# Fitting a minibinder to exposed phenylalanines and a charged rim

An exposed hydrophobic patch with acids around its edge poses an awkward problem: a binder has to cover the nonpolar surface without stranding the nearby charges away from water. The site on this putative pre-16S rRNA nuclease from Bacteroidota was such a place, and its partner was a helical minibinder of 67 residues. All structures and binding outcomes here were predicted computationally, and none was measured.

Target sequence: MSKYLGIDFGLKRIGLSITDKEKIFAFPLTTIEFDNAFNFFKDLFFKEEVSKVVIGYPKRLSGVDSDIESSIKIFITKFKKQFPEIEIERFDERFTSKLASKAIVSSGLGKKKRSDKSLIDKVSAAIILQDYLTYNKSNL

Starting binder: SEERIRAAVRELKSIYKEFLAEKSKKRKREILDRMDAVLEEQKPYPVGEVYFAIVGVLVDKLRKALQ

Backbone model:
Amino acid sequence: MSKYLGIDFGLKRIGLSITDKEKIFAFPLTTIEFDNAFNFFKDLFFKEEVSKVVIGYPKRLSGVDSDIESSIKIFITKFKKQFPEIEIERFDERFTSKLASKAIVSSGLGKKKRSDKSLIDKVSAAIILQDYLTYNKSNL
Amino acid sequence: SEERIRAAVRELKSIYKEFLAEKSKKRKREILDRMDAVLEEQKPYPVGEVYFAIVGVLVDKLRKALQ
């Protein structure tokens, strides 16, 4: 059985999450710099059987978030060219950042860890992917 | 430890599968209470807290959906 990968896309950093093989839970994986993303994916997909990537929408579709959406479309085009066997899907969950911050606060991590943008990004990616899994199971 | 985290994850996965199979809203809420109990047992152990916090967000969302 294959895994799914979740992406919280940003212009500088990309938060990543991954499922178990049964696709029950999504877990934070890592946060990477945008410029290193495709090298990271090449190594990851060699080690792990991933069949689908789930990528969120930006919080707003105007202003800075319009720039993010444009970058996502370019990213998807390049991704499909380099990894044609892996499905890539958009999932609308505009409240993920707030939930990620809430999850980190309730986790009991220290102040330095709670303000870590890298941690926030990969937790956000995990919430995106978990919501996707939950949405599809309740529609079955 | 890693074994504690793995055991808790296995337990939560098993309970969540029961939730998905259950048809009764009342029994679904009771199953979510069991997931909360497992999550509560993990709070004194800071390793893996981020993973369990995400499952906690899931439980909260599922509970609201049953209201």

The target presented Phe25 on a loop, Phe27 and Pro28 on a strand, and Val123 and Ala126 on a neighboring helix, with Asp20, Glu22 and Asp131 at the margins. The binder's first helix lay along the Phe25 loop, while its third crossed the strand and reached the target's helices. Each variant was made from, and compared with, the incumbent, meaning the best design so far.

## The hydrophobic center

Under leucine 12 to valine and isoleucine 54 to glutamine, the binder's predicted affinity moved sharply downward. Leu12, on the first helix, had rested against target Phe25, and Ile54, on the third, against target Pro28, Val123 and Ala126. The variant could not be placed reliably on the target. Shortening one side chain and putting an amide among hydrocarbons could both have been costly, but their effects could not be separated.

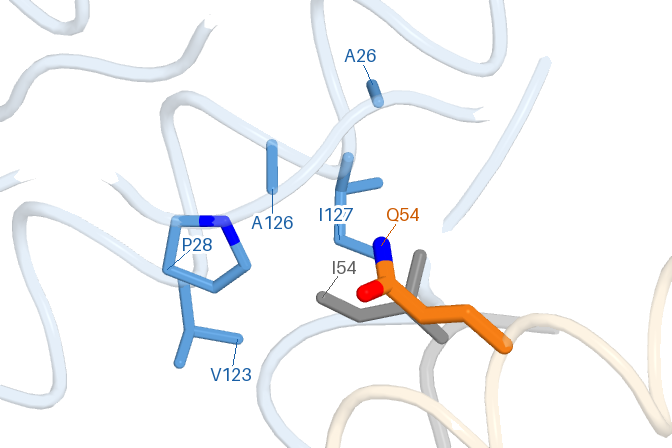
Isoleucine 54 to glutamine near target Pro28, Val123 and Ala126, with the old side chain in gray, the new one in orange and target residues in blue. The close-ups each come from a single predicted structure, whose polar contacts are dashed; a bond that most other predictions lack is treated as absent in the text.

Predicted binding after leucine 12 to serine deteriorated. Serine still met target Phe25, but binder Leu58 lost its contact with target Gln130. A small hydroxyl side chain probably made a poorer cover for an aromatic ring than leucine had.

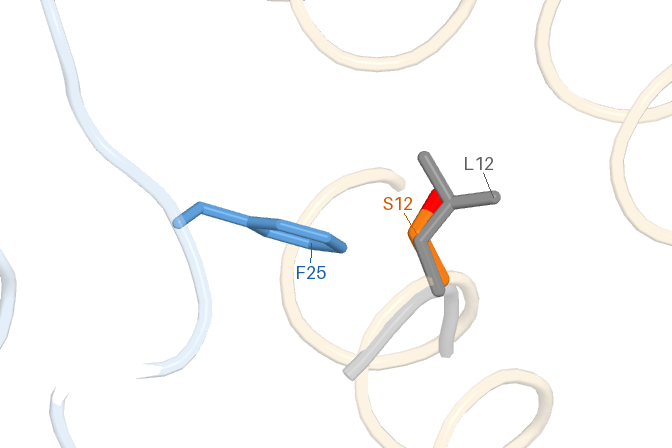
Leucine 12 to serine beside target Phe25.

## The polar rim

The next variant changed lysine 61 to histidine, and modelled binding diminished. From the third helix, Lys61 had lain against target Asp131 and formed a salt bridge with it. Histidine, shorter and mostly uncharged at neutral pH, only grazed that acid. A new contact between binder Ala53 and target Ser107 apparently did not make up for the lost charge pair.

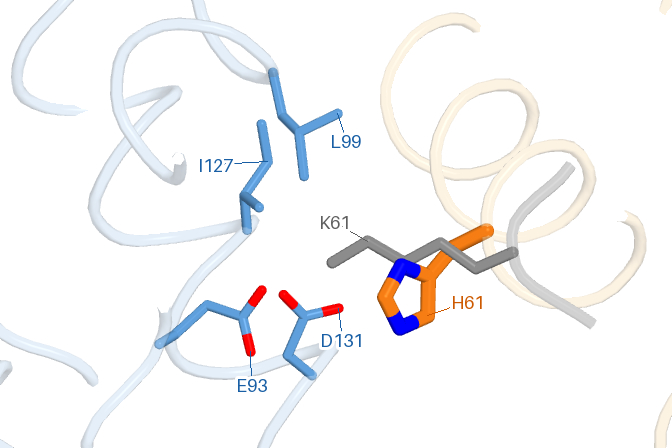
Lysine 61 to histidine, with target Glu93, Leu99, Ile127 and Asp131.

With glutamate 49 to threonine and leucine 62 to tyrosine, near opposite ends of the third helix, computed affinity stayed about level. Glu49 had leaned on target Ser107 and Gly108, whereas threonine sat against Ser107 and hydrogen bonded to its backbone. Tyr62 settled onto target Thr134, which leucine had only brushed. These gains may have been offset elsewhere, as binder Leu58 left Thr134 and binder Lys61 lay less closely against target Asp131. Neither mutation was kept.

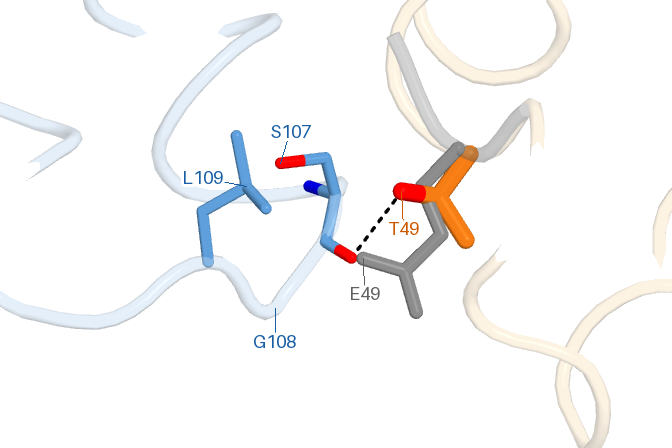
Glutamate 49 to threonine beside target Ser107, Gly108 and Leu109.

Expected binding after lysine 17 to arginine remained comparable. At this first-helix position, both side chains formed a salt bridge with target Glu22 and lay along target Ile24. Either long, positive residue seemed to serve, and lysine stayed.

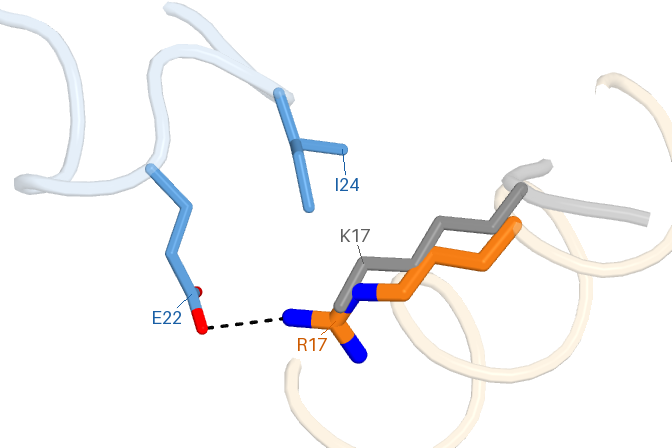
Lysine 17 to arginine, with target Glu22 and Ile24.

Another variant paired lysine 17 to aspartate with glutamate 49 to valine; predicted binding weakened. Asp17 made no lasting contact with the target, Val49 met target Leu109 instead of Ser107 and Gly108, and the binder adopted a different pose. Replacing the partner of target Glu22 with another acid was a plausible cause, although the valine may have contributed.

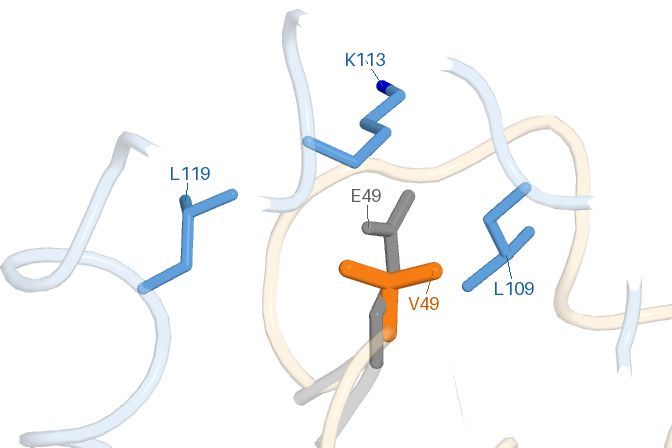
Glutamate 49 to valine near target Leu109, Lys113 and Leu119, with the old binder laid onto the new pose.

## Around the target's strand and helices

Under valine 9 to leucine and methionine 35 to arginine, modelled affinity fell steeply. Val9, on the first helix, had covered target Phe27, while Met35, on the second, had skimmed target Phe25. No dependable arrangement of the complex emerged. Extra bulk beside one ring or a charge beside the other might have been responsible.

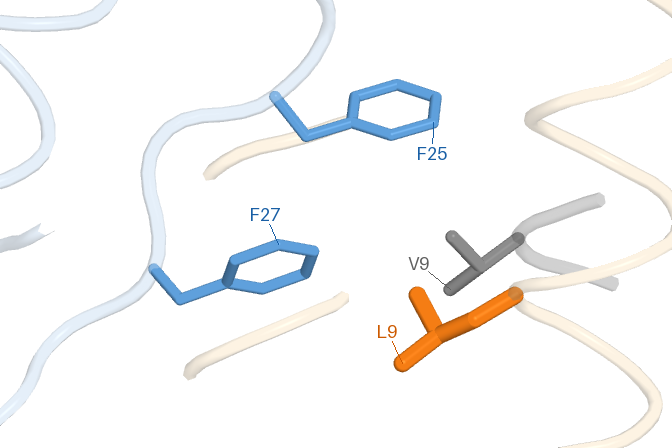
Valine 9 to leucine, with target Phe25 and Phe27.

Predicted binding after glutamate 49 to lysine and valine 50 to leucine improved. Val50 had sat at the limit of its reach from target Pro28, Ser107, Leu109, Leu119 and Val123. The longer leucine made solid contact with target Ile104, Ser107 and Val123. Lys49 stayed against Ser107, though no longer Gly108, and binder Ala53 also reached that serine. Filling a loose hydrophobic space was an appealing explanation, but the charge reversal could have helped too. This variant replaced the starting design as the incumbent.

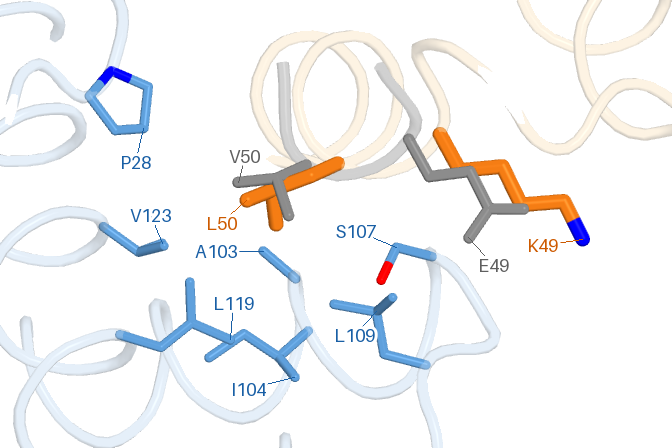
Valine 50 to leucine and glutamate 49 to lysine among target Pro28, Ile104, Ser107, Leu109 and Val123.

A variant farther along the third helix combined leucine 58 to lysine with lysine 61 to threonine, and computed binding diminished. Leu58 had spanned target Phe25, Gln130 and Thr134, of which lysine kept only Phe25. Thr61 gave up the salt bridge to target Asp131 and found no stable partner.

The pose also shifted. Binder Val9, Met35 and Ile54 gained contact with target Phe27, Phe25 and Ile127, respectively, while binder Lys17 slipped off target Ile24 and binder Ala53 off target Ala103 and Ser107. A positive charge at position 58 seemed a poor substitute for one at 61.

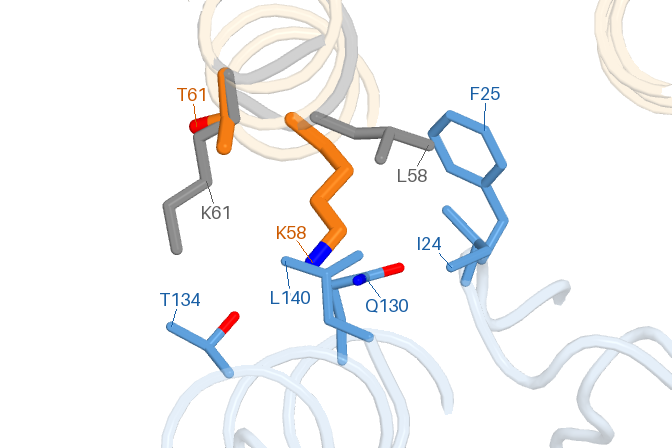
Leucine 58 to lysine and lysine 61 to threonine near target Phe25, Gln130 and Thr134, with the old binder laid onto the new pose.

## The neighborhood of target Phe25

With leucine 12 to phenylalanine, predicted affinity moved far downward. Leucine had fitted against target Phe25, but the mutant had no convincing position on the target. Aromatic rings can stack well when there is room. Here, the broad, rigid ring probably crowded the space that leucine had occupied.

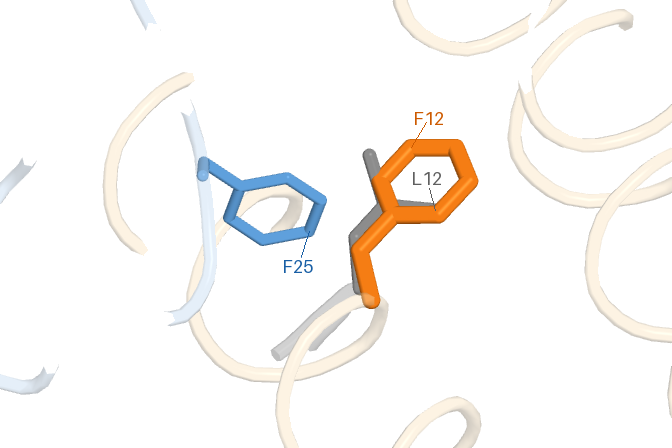
Leucine 12 to phenylalanine beside target Phe25.

Modelled binding after leucine 12 to tyrosine and isoleucine 54 to arginine deteriorated. The binder took a different pose, in which Tyr12 reached target Phe27 as well as Phe25. Position 54 left target Pro28 and Val123 for Ile127 and Asp131, forming a salt bridge with the latter. A ring at position 12 could therefore be accommodated in a rearranged complex, but the new contacts apparently did not repay the loss of the old fit.

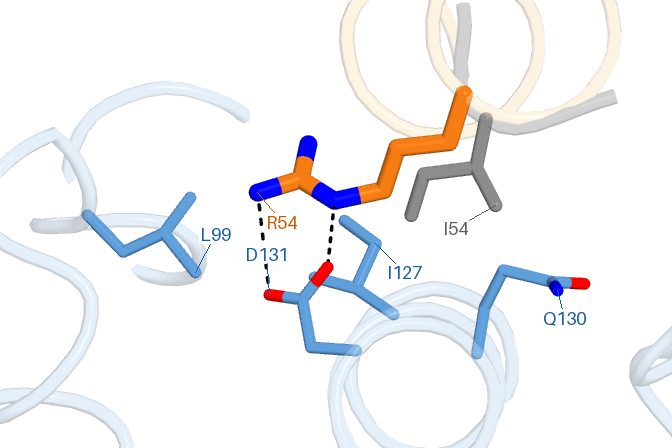
Isoleucine 54 to arginine near target Leu99, Ile127, Gln130 and Asp131, with the old binder laid onto the new pose.

The following variant changed tyrosine 16 to aspartate on the first helix; expected binding was greatly diminished. In the incumbent, Tyr16 had lain against target Phe25, and with aspartate the binder's placement became uncertain. The mutation removed a broad aromatic surface and brought negative charge toward an already acidic loop, and either change could have hurt.

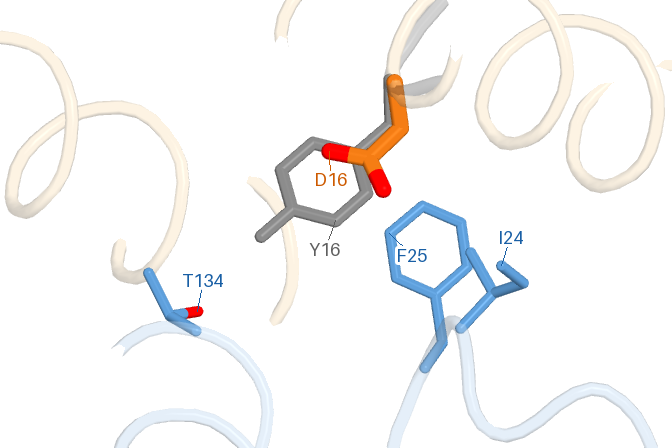
Tyrosine 16 to aspartate near target Ile24, Phe25 and Thr134, with the variant laid onto the earlier design's pose.

Under leucine 12 to tyrosine and lysine 13 to isoleucine, computed affinity dropped sharply. Beside Leu12 and its contact with target Phe25, Lys13 had done double duty: its carbon chain lay along target Ile24 and Phe25, and its charged tip paired with target Asp20 and Glu22. The variant yielded no trustworthy pose. Isoleucine could not form those salt bridges, but a ring at position 12 had already been damaging on its own, so the cost of losing the lysine remained unclear.

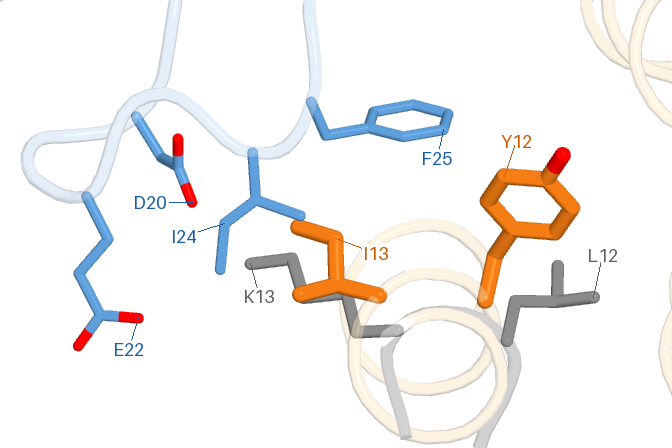
Lysine 13 to isoleucine and leucine 12 to tyrosine, with target Asp20, Glu22, Ile24 and Phe25.

Predicted binding after valine 57 to threonine and leucine 58 to asparagine deteriorated severely. In the incumbent, Val57 had touched target Leu99, and Leu58 had bridged target Phe25, Gln130 and Thr134. The new complex was too uncertain to read contacts from. Both replacements roughly preserved size while adding polarity, suggesting that this stretch of the third helix relied on nonpolar surface.

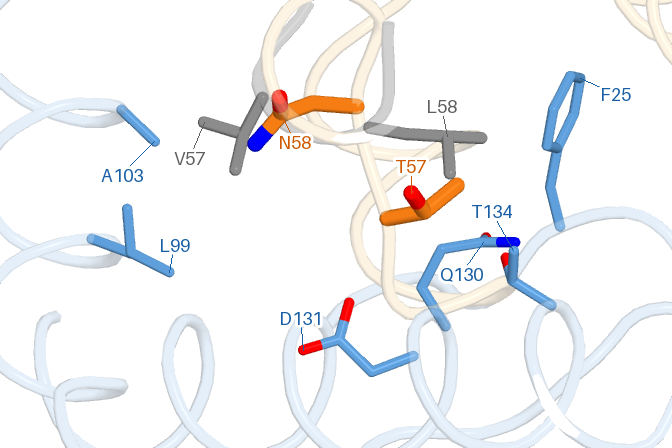
Leucine 58 to asparagine and valine 57 to threonine near target Phe25, Leu99, Gln130 and Thr134, with the variant laid onto the earlier design's pose.

## Over target Phe27 and Pro28

One variant carried only tyrosine 51 to phenylalanine, and modelled binding was greatly enhanced. Both rings sat on target Phe25 and Phe27, so the direct contacts did not explain the gain. Removing the hydroxyl may have spared the cost of burying a polar group without a partner. Nearby on the third helix, Lys49 gained a hydrogen bond to the backbone of target Ser107, and Leu50 traded target Ile104 for Leu109. This variant became the incumbent.

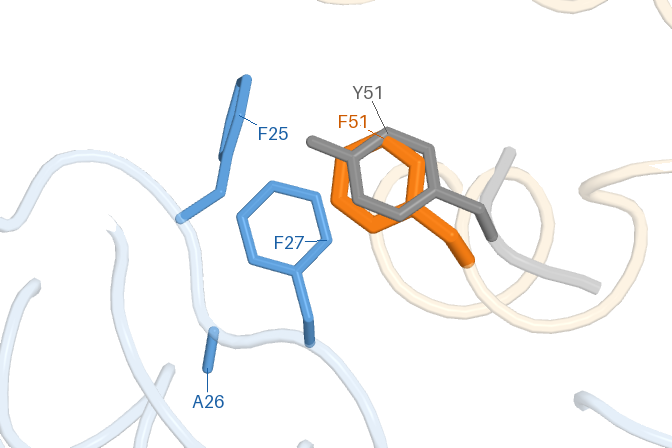
Tyrosine 51 to phenylalanine beside target Phe25, Ala26 and Phe27.

With isoleucine 5 to tyrosine and isoleucine 54 to valine, predicted affinity moved upward. Ile5, on the first helix, had made no persistent contact, and tyrosine only grazed target Phe27. Val54 kept target Pro28 and Ala126 but let go of Val123. Binder Leu50 gained target Pro28 and Lys122, while binder Lys49 moved its side-chain contact from target Ser107 to Leu109. The smaller valine may have let its neighbors settle, though neither mutation was tried alone. Both were carried forward.

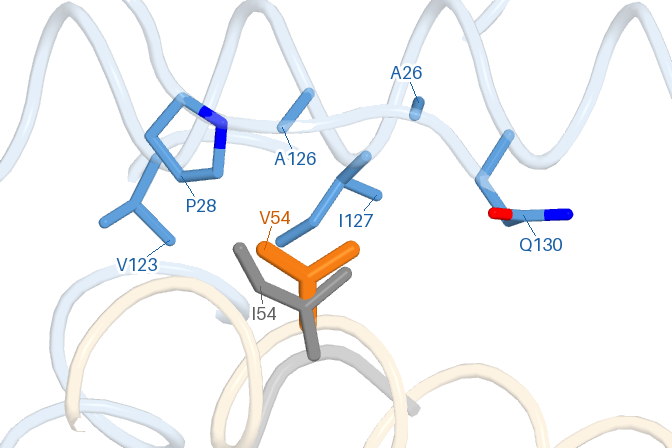
Isoleucine 54 to valine among target Pro28, Val123, Ala126 and Ile127.

## The whole interface

That last variant was the best overall, with a confidently modelled interface and predicted binding far better than at the start. It carried isoleucine 5 to tyrosine, glutamate 49 to lysine, valine 50 to leucine, tyrosine 51 to phenylalanine and isoleucine 54 to valine.

Final binder: SEERYRAAVRELKSIYKEFLAEKSKKRKREILDRMDAVLEEQKPYPVGKLFFAVVGVLVDKLRKALQ

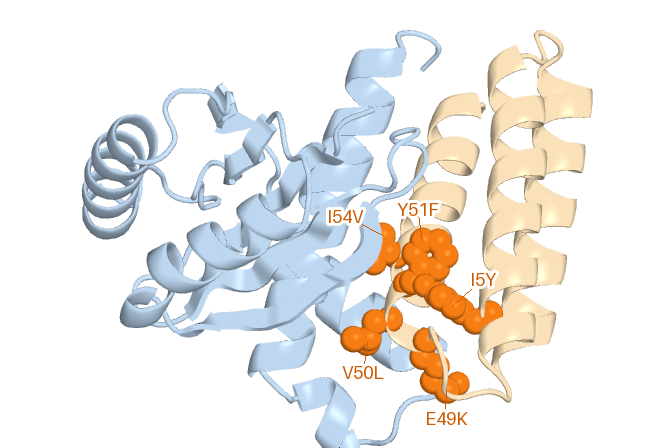
The final complex, with the target in pale blue, the binder in pale orange and side chains that differ from the start as orange spheres.

The predictions favored a nonpolar center with closely matched side-chain sizes. Binder Val9, Leu12, Tyr16, Phe51, Val55 and Leu58 covered target Phe25 and Phe27, while binder Leu50 and Val54 filled the surface around target Pro28, Val123 and Ala126. Single mutations gave the clearest guidance: phenylalanine over tyrosine at 51, leucine over serine or phenylalanine at 12, and tyrosine over aspartate at 16.

At the rim, the predictions favored long, positive side chains on the binder: Lys13 for target Asp20, lysine or arginine at 17 for target Glu22, and Lys61 for target Glu93 and Asp131. Binder position 49 looked more permissive, with either lysine or threonine able to hydrogen bond to the backbone of target Ser107. The designs to avoid, by these predictions, were those that removed the rim's salt bridges, put a ring at position 12, or brought polar side chains into positions 54, 57 and 58.